A tryptophan, with its broad aromatic ring, is the most distinctive residue of this site on a DinB-like domain-containing protein from Pseudofrankia. Around it lie helices and a loop bearing both hydrophobic and charged side chains.

Target sequence: MFPDQAAQPTPSGETQARLMAELNSVRADFHELVATIREKDWERRPPGSEWTVRQIMYHLAMGQELFASGLGGARRSLSFTPPVTVGNRINNVMTVWGARRADGASIRRKFDRGHHRLASILSTVQAEEWGNRGVQNFRGRETVESTYGVVRAHFEEHAADVRVVLAEH

Starting design, a 71-residue minibinder: DDEEVIRLLRAFARIAKRMVDRVRADGKIEDPSPEDVFAYFAENYPGFDGKDPPYYFIFSYGLDDLFAFLE

Predicted starting complex, target first:
Amino acid sequence: MFPDQAAQPTPSGETQARLMAELNSVRADFHELVATIREKDWERRPPGSEWTVRQIMYHLAMGQELFASGLGGARRSLSFTPPVTVGNRINNVMTVWGARRADGASIRRKFDRGHHRLASILSTVQAEEWGNRGVQNFRGRETVESTYGVVRAHFEEHAADVRVVLAEH
Amino acid sequence: DDEEVIRLLRAFARIAKRMVDRVRADGKIEDPSPEDVFAYFAENYPGFDGKDPPYYFIFSYGLDDLFAFLE
């Protein structure tokens, strides 16, 4: 009884390690993408996008912090579910306003700030917290656990637009 | 309209700044995170409810995103 409980991590231990590896991989891919953006590309707009490359990259960095903040609330059983239309308009204003003075270096720092918060939460999340709800993302409300599963998808959705611009050169 | 949203975000930013300044002064944390600010107010203000509209919105975004509206 004692040895089994004391020695055995929760069933989520391998899940935590897998999600941490994925989180680190997304960070690496983000930094690689930033490194490939040339000065002439920052103000270009991918086909079908309302945002420039600069705004998209700022939005990706903002998204990491938004995910981290939402997880902080969910761990405290605070739900945050704004009307979709209001949330989208606010996110757009935040993106456009925040990107005005952003450059590659500041965007990297912002992304890493959100990344470190996400990693810290993941490393300290308790078994009973995994199912807490209230994190808003592009698929609606997510649990603490499922939010880490969508970080890659959020990156890939927007990175694809940026890569179209980069491929033209 | 975007102008109305910007005015709202500036109002939230001013509230957030006052909260951060209070944490610095009383909580002795020089560069508080959103989590630090939330914890300080939840602990020290019995009537504080993090679900009230300005607070749940303020704590959903990074503080630097809000402070960009203070010019």
């Amino acid at each position: 009884m004692f040895p089994d409980q004391a020695a055995q991590p929760t069933p989520s231990g391998e899940t935590q390690a897998r999600l941490m590896a994925e989180l680190n991989s997304v960070r690496a891919d983000f930094h690689e993408l930033v490194a490939t953006i040339r000065e002439k590309d920052w103000e270009r707009r991918p086909p079908g996008s309302e945002w420039t490359v600069r705004q998209i990259m700022y939005h990706l960095a903002m998204g990491q912090e938004l995910f981290a903040s939402g997880l902080g609330g969910a761990r405290r059983s605070l739900s945050f579910t704004p009307p979709v239309t209001v949330g989208n308009r606010i996110n757009n204003v935040m993106t456009v306003w925040g990107a005005r003075r952003a450059d590659g270096a500041s965007i990297r720092r912002k992304f890493d700030r959100g990344h470190h918060r996400l990693a810290s939460i993941l490393s300290t999340v308790q078994a009973e917290e995994w199912g807490n709800r209230g994190v808003q993302n592009f698929r609606g409300r997510e649990t603490v656990e499922s939010t880490y599963g969508v970080v890659r998808a959020h990156f890939e959705e927007h990175a694809a637009d940026v890569r179209v611009v980069l491929a033209e050169h | 309209d975007d102008e109305e949203v910007i005015r709202l975000l500036r109002a939230f930013a001013r509230i957030a700044k006052r909260m951060v300044d209070r944490v610095r002064a009383d909580g002795k944390i020089e560069d508080p995170s959103p989590e630090d600010v939330f914890a300080y107010f939840a602990e020290n203000y019995p009537g504080f409810d993090g679900k009230d509209p300005p607070y749940y919105f303020i704590f959903s975004y990074g503080l630097d995103d809000l402070f960009a509206f203070l010019e």

All structures and outcomes here are computed predictions, untested by experiment. Each variant carries replacements in the binder and is compared with the reference, the best design up to that point.

Problem: Is the P34K, L66E, F69M variant predicted to strengthen or weaken binding?

Solution: It is predicted to weaken it greatly, and the starting design stays the reference. Binder Phe69, in helix 4, originally rests against target Val93, Met94 and Trp97, while binder Pro34 and Leu66 only graze the target. Losing the ring or placing a charge near target Met94 could be costly, but the variant has no reliable modelled placement to explain the result.

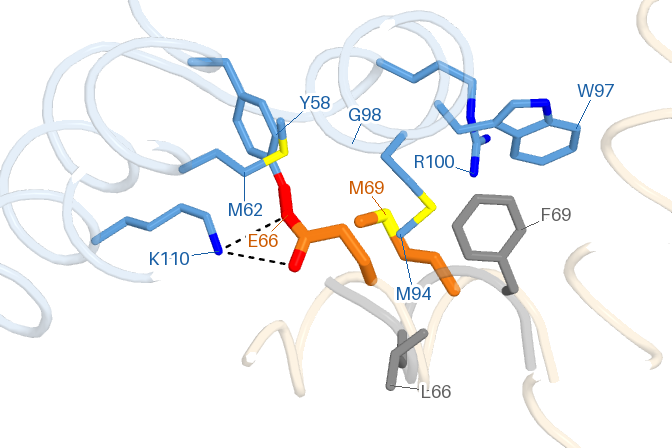
L66E and F69M near target Met94 and Trp97, with old side chains gray, new ones orange and target residues blue. These views use one predicted model apiece and draw its polar contacts as dashes; the text goes by what most predictions agree on, which may be fewer bonds.

Problem: Is E71D a favourable change for binding?

Solution: It is predicted to be neutral and is not kept. The binder's terminal Glu71 forms a salt bridge with target Arg100, whereas the shorter aspartate finds no steady partner. That bridge appears to contribute little.

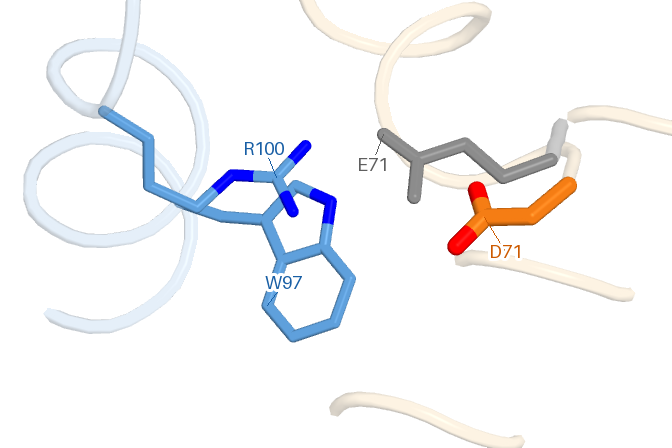
E71D with target Trp97 and Arg100.

Problem: Is the V5I, S60G variant a stronger binder than the reference?

Solution: Yes, it is predicted to be stronger and becomes the reference. In helix 1, binder Ile5 keeps valine's hydrophobic contacts with target Ile90 and Val93, though not with Arg89. In helix 3, binder Gly60 makes a backbone hydrogen bond to target Ser69, which the serine only brushed. Binder Tyr56 also moves from target Phe80 to Gly72, Gly73 and Arg76. Neither replacement can be credited alone.

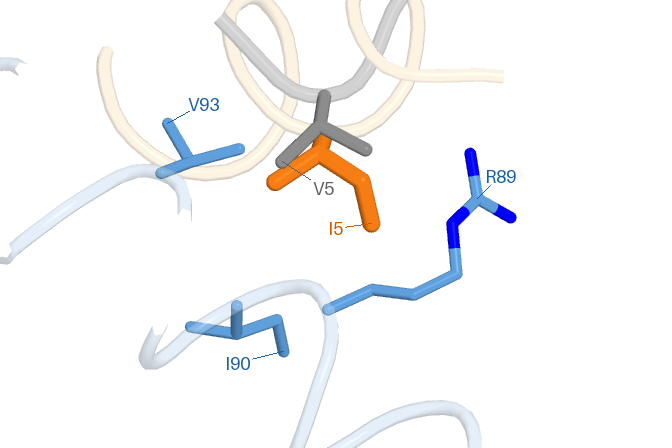
V5I with target Arg89, Ile90 and Val93.

Problem: Would D2E be a step backward for this binder?

Solution: Yes, predicted binding worsens sharply, so Asp2 stays. From helix 1, this binder aspartate pairs with target Arg89 and touches Val93. Glutamate holds neither contact, and binder Phe38 also loses target Leu78. The charge is unchanged, so side-chain length probably matters here.

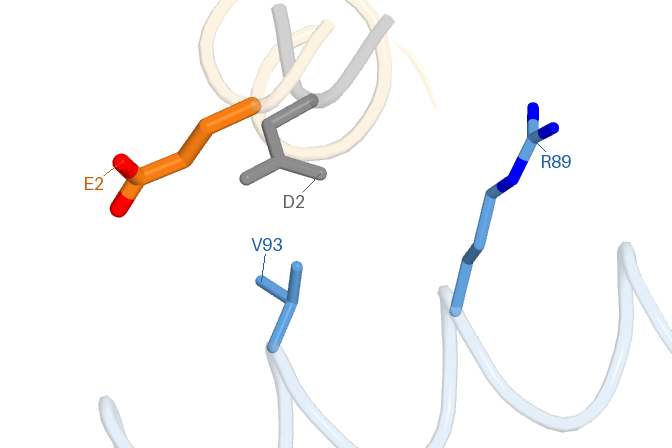
D2E with target Arg89 and Val93.

Problem: Does F57N with G60K compromise recognition of the target?

Solution: Yes, predicted recognition suffers, and both are dropped. In helix 3, binder Phe57 lies against target Phe80 and Pro82, while the smaller, polar asparagine reaches only Phe80. Binder Lys60 keeps the backbone bond to target Ser69, but binder Phe38 loses target Arg76 and Leu78. Reduced hydrophobic coverage is a plausible cause.

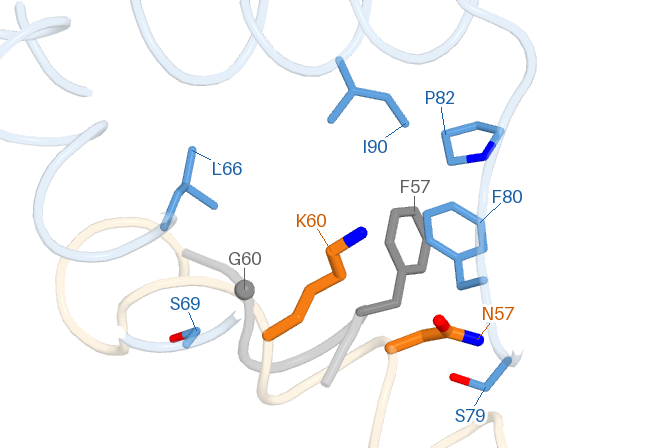
F57N and G60K near target Ser69, Phe80 and Pro82.

Problem: How does the F59Y variant compare with the reference in affinity?

Solution: Its predicted affinity falls far short, and Phe59 stays. Either ring at this helix 3 position leaves the backbone hydrogen bond to target Ser69 intact. Binder Pro34 loses target Arg117, but that hardly explains so large a penalty for an added hydroxyl.

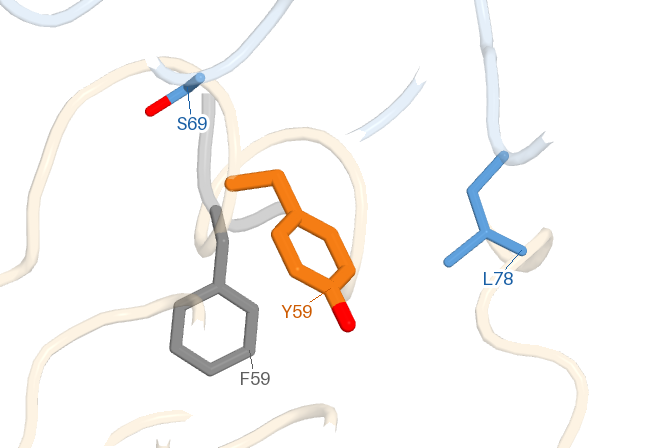
F59Y with target Ser69 and Leu78.

Problem: Is G60S with Y61L predicted to strengthen or weaken binding?

Solution: The pair is predicted to weaken it and is set aside. Binder Tyr61, in helix 3, spans target Met62, Leu66, Ile90 and Met94 and hydrogen-bonds to Asn91; leucine retains only Met94. Binder Ser60 lacks glycine's bond to target Ser69, and binder Pro34 and Phe38 lose contacts too. The cost cannot be assigned to either replacement.

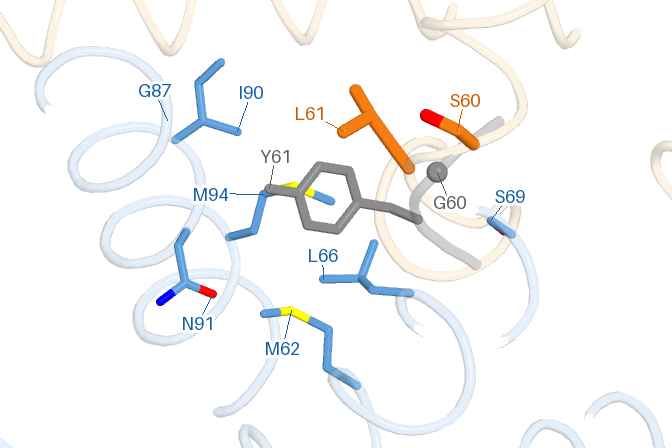
G60S and Y61L near target Ser69, Ile90, Asn91 and Met94.

Problem: Does E35L count as a favourable change?

Solution: No, it is predicted to be unfavourable, and Glu35 stays. This binder glutamate in helix 2 forms a salt bridge with target Arg117. Uncharged leucine merely skims target Arg76, and binder Pro34, Lys51 and Phe59 also lose contacts. An acid seems better suited to this arginine-rich edge.

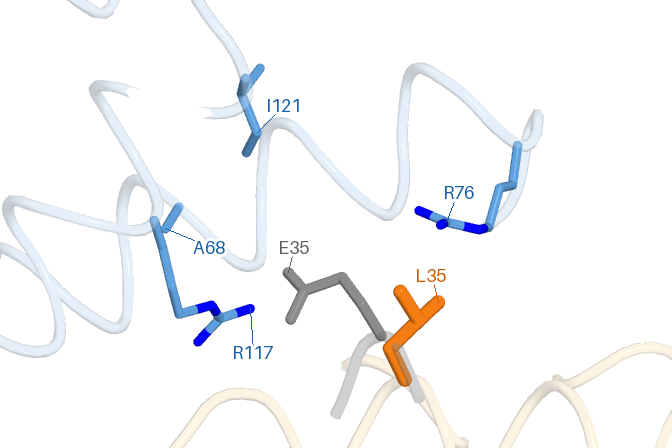
E35L with target Arg76 and Arg117.

Problem: Does the F38H, Y56V, D65N variant bind more strongly than the reference?

Solution: Yes, it is predicted to, and it becomes the reference. Binder His38 preserves phenylalanine's contacts with target Arg76 and Leu78. Binder Val56 gives up tyrosine's contacts around target Arg76 and lies lightly by Ser79 and Phe80.

In helix 4, binder Asp65 bonds to target Tyr58 and Lys110 but sits close to the like charge of target Glu65. Neutral asparagine loses Tyr58, hydrogen-bonds to Lys110 and the Met62 backbone, and nestles against Glu65. Relief of repulsion may help, although no variant isolates it.

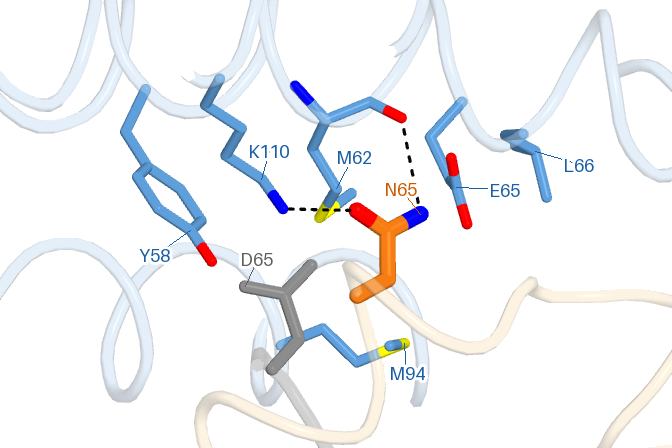
D65N with target Tyr58, Met62, Glu65 and Lys110.

Problem: Would G60S on its own be a step backward?

Solution: No, it is a predicted step forward and enters the reference, restoring the starting residue. Binder Gly60 by now lacks its bond to target Ser69, and both glycine and serine make only glancing contacts near Ser69 and Phe80. Binder Ala68 loses a backbone bond to target Trp97. The contacts do not explain the gain; the preference at position 60 may depend on its neighbours.

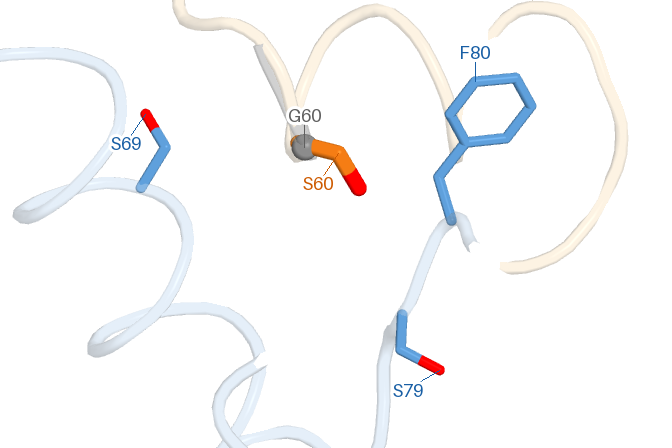
G60S with target Ser69, Ser79 and Phe80.

Problem: Does F59Y with E71D compromise recognition?

Solution: Yes, predicted recognition is poorer, and neither is kept. Binder Phe59 now only brushes target Ser69 and Leu78, whereas tyrosine presses against Gly73, Arg76 and Leu78. Binder Asp71 gains a salt bridge to target Arg101 where glutamate has no steady partner. The added contacts bring no benefit, and the earlier single replacements point toward the tyrosine as the cause.

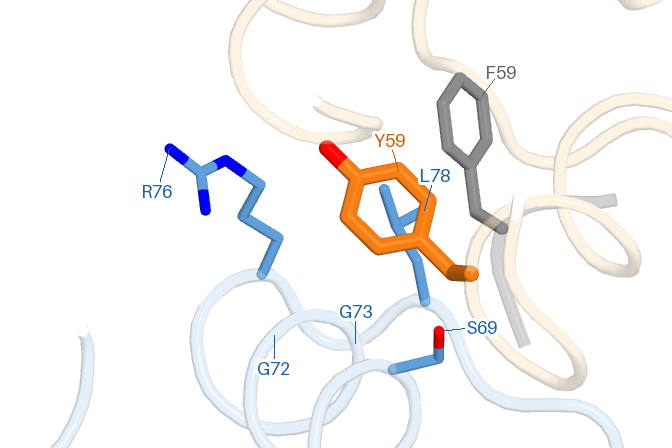
F59Y with target Gly73, Arg76 and Leu78.

Problem: How does the P34D, Y61I variant compare in affinity?

Solution: Its predicted affinity closely matches the reference, which stays. Binder Tyr61 covers target Leu66, Phe80, Ile90 and Met94, while isoleucine keeps only Met94. In helix 2, binder Asp34 adds a salt bridge to proline's contact with target Arg117, but also approaches the negative target Glu65. Gains and losses may cancel.

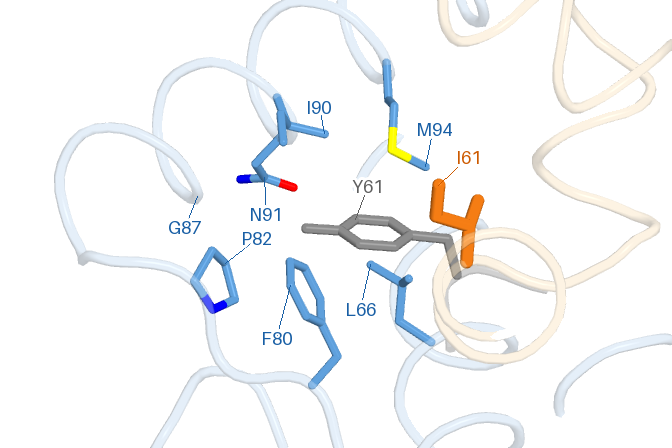
Y61I with target Leu66, Phe80, Ile90 and Met94.

Problem: Is the Y45D, F59Y, E71D variant predicted to strengthen or weaken binding?

Solution: It is predicted to weaken it and is discarded. Binder position 45, in a loop, has no lasting target contact with either side chain, and binder Asp71 only grazes target Trp97, Arg100 and Arg101. Binder Tyr59 leans more firmly on target Leu78 than phenylalanine does. The tyrosine is again suspect, though the contacts show no cause.

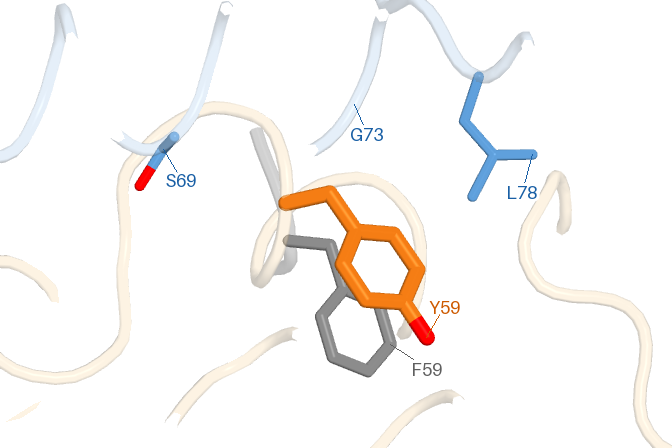
F59Y with target Ser69, Gly73 and Leu78.

Problem: Is R10K with S33D a favourable change?

Solution: It is predicted to be neither helpful nor harmful, so the reference stands. In helix 1, binder Lys10 lies against target Trp97 as arginine does, and either long, positive side chain can suit an aromatic face. Binder loop position 33 has no steady target contact before or after.

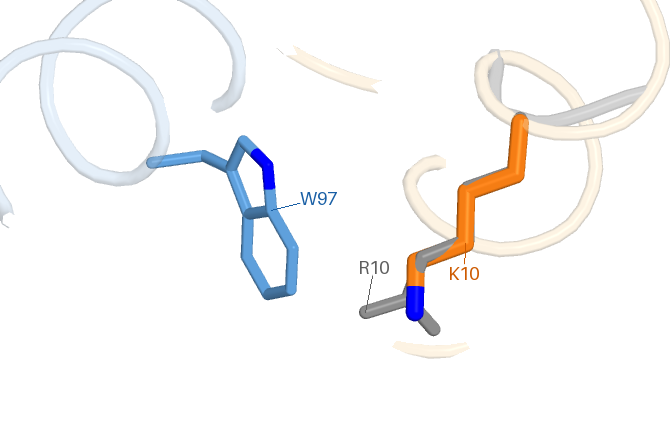
R10K with target Trp97.

Problem: Is the A39D, Y61L, E71D variant a stronger binder than the reference?

Solution: No, it is predicted to be equivalent and is not carried forward. In helix 2, binder Asp39 forms a salt bridge with target Arg76, which alanine does not engage. Binder Leu61 keeps only target Met94 from tyrosine's hydrophobic patch, and binder Asp71 hardly reaches the target. The new bridge may offset the lost coverage.

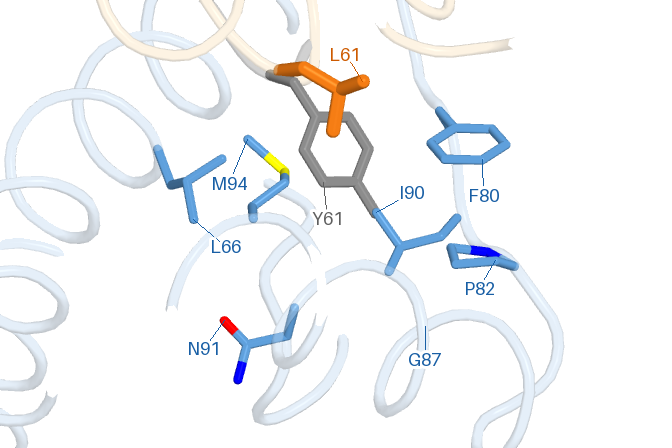
Y61L with target Leu66, Phe80, Ile90 and Met94.

Problem: Would F57Y, G62Y and F69V together be a step backward?

Solution: Yes, a large predicted one, and all are dropped. In the reference, binder Phe57 meets target Phe80 and Ile90, binder Phe69 meets target Met94 and Trp97, and binder Gly62 sits in a loop beside target Glu65 and Ser69. The variant cannot be placed reliably, so crowding at position 62 and lost coverage at 69 are only possible explanations.

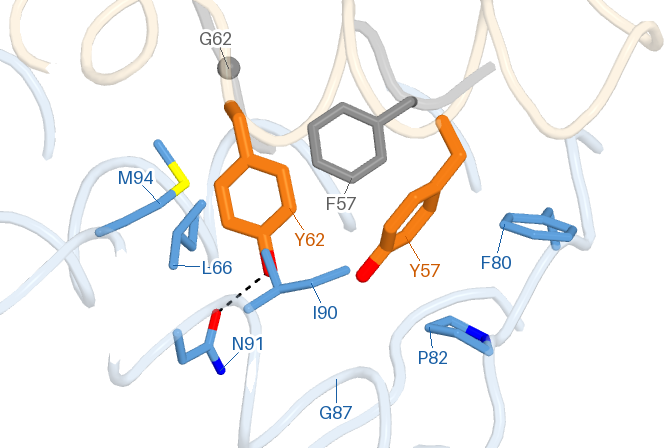
F57Y and G62Y near target Leu66, Phe80 and Ile90.

Problem: Does F59Y alone compromise recognition in the present reference?

Solution: Yes, predicted recognition declines, and Phe59 stays. Binder Tyr59 settles against target Leu78, and new hydrogen bonds join binder Ser60, Gly62 and Ala68 to the target. The replacement alone is enough to incur a penalty, which these contacts do not explain.

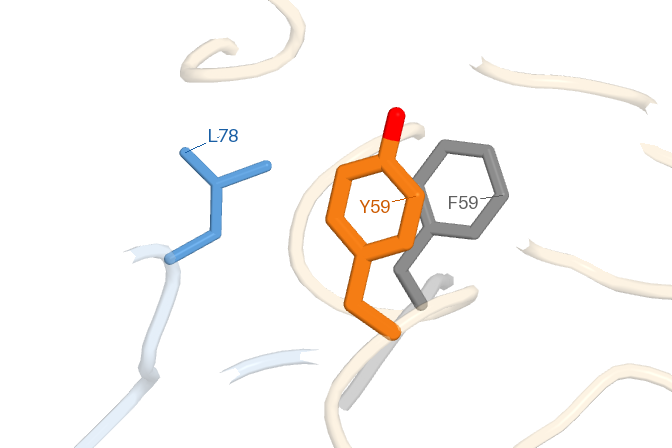
F59Y with target Leu78.

Problem: How does the Y61L, A68S, F69K variant compare in affinity?

Solution: It is predicted to fall far below the reference, which stays, and no dependable arrangement of the complex emerges. Binder Ala68, in helix 4, previously just brushes target Tyr58, Trp97 and Gly98. Y61L is tolerated in one earlier combination, so suspicion falls more on helix 4, where charged lysine replaces the ring against target Met94 and Trp97.

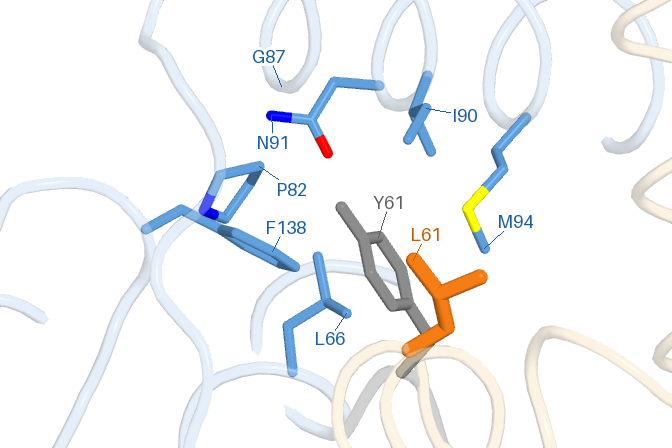
Y61L with target Leu66, Ile90 and Met94.

Problem: Is R10K with F59Y predicted to strengthen or weaken binding?

Solution: The pair is predicted to weaken it and is not kept. Binder Lys10 preserves arginine's contact with target Trp97, binder Tyr59 again rests on target Leu78, and binder Asp64 loses its close fit against target Arg113. Since R10K appears harmless with S33D, the tyrosine is the likelier cause.

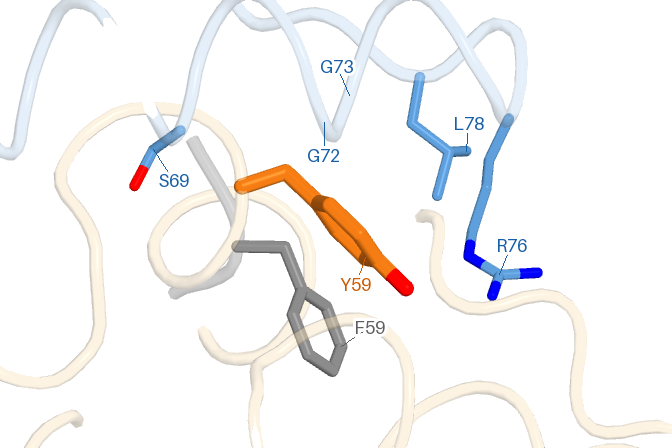
F59Y with target Ser69, Arg76 and Leu78.

The best design overall carries V5I, F38H, Y56V and D65N, with position 60 back at serine. It is predicted to bind far better than the starting design, and its interface is modelled with confidence.

Final sequence: DDEEIIRLLRAFARIAKRMVDRVRADGKIEDPSPEDVHAYFAENYPGFDGKDPPYVFIFSYGLDNLFAFLE

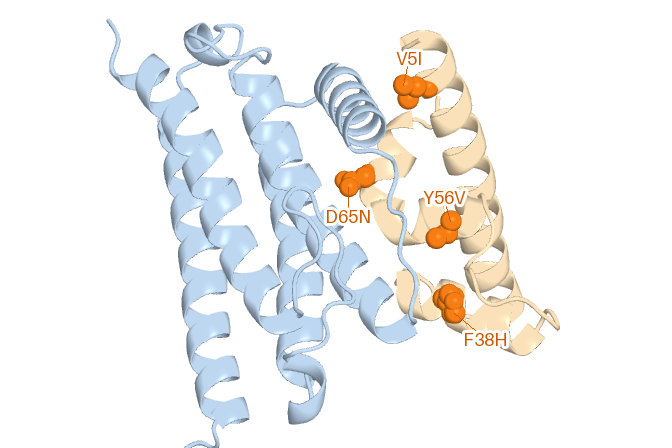
The final complex, with the target pale blue, the binder pale orange and side chains that differ from the start as orange spheres.

For this target, the predictions favour hydrophobic coverage of Ile90, Val93, Met94 and Trp97 and of neighbouring Phe80. Binder Ile5, Ile6, Phe57, Tyr61 and Phe69 supply it, with arginine or lysine at position 10 against the tryptophan. Every variant lacking Phe69 fares far worse, though each has other replacements too. Smaller hydrophobic residues at binder position 61 break even only alongside a new salt bridge.

Around that patch, the predictions favour well-placed acids: binder Asp2 for target Arg89, binder Glu35 for target Arg76 and Arg117, and binder Asp64 for target Lys110 and Arg113. Beside target Glu65, the best design has a neutral hydrogen-bonding residue, binder Asn65. Serine is preferred at binder position 60 in this setting, while glutamate or aspartate at 71 makes little difference.

The predictions argue against lengthening binder Asp2, making binder Glu35 hydrophobic, or adding a hydroxyl to binder Phe59, even when that tyrosine appears to make more contact.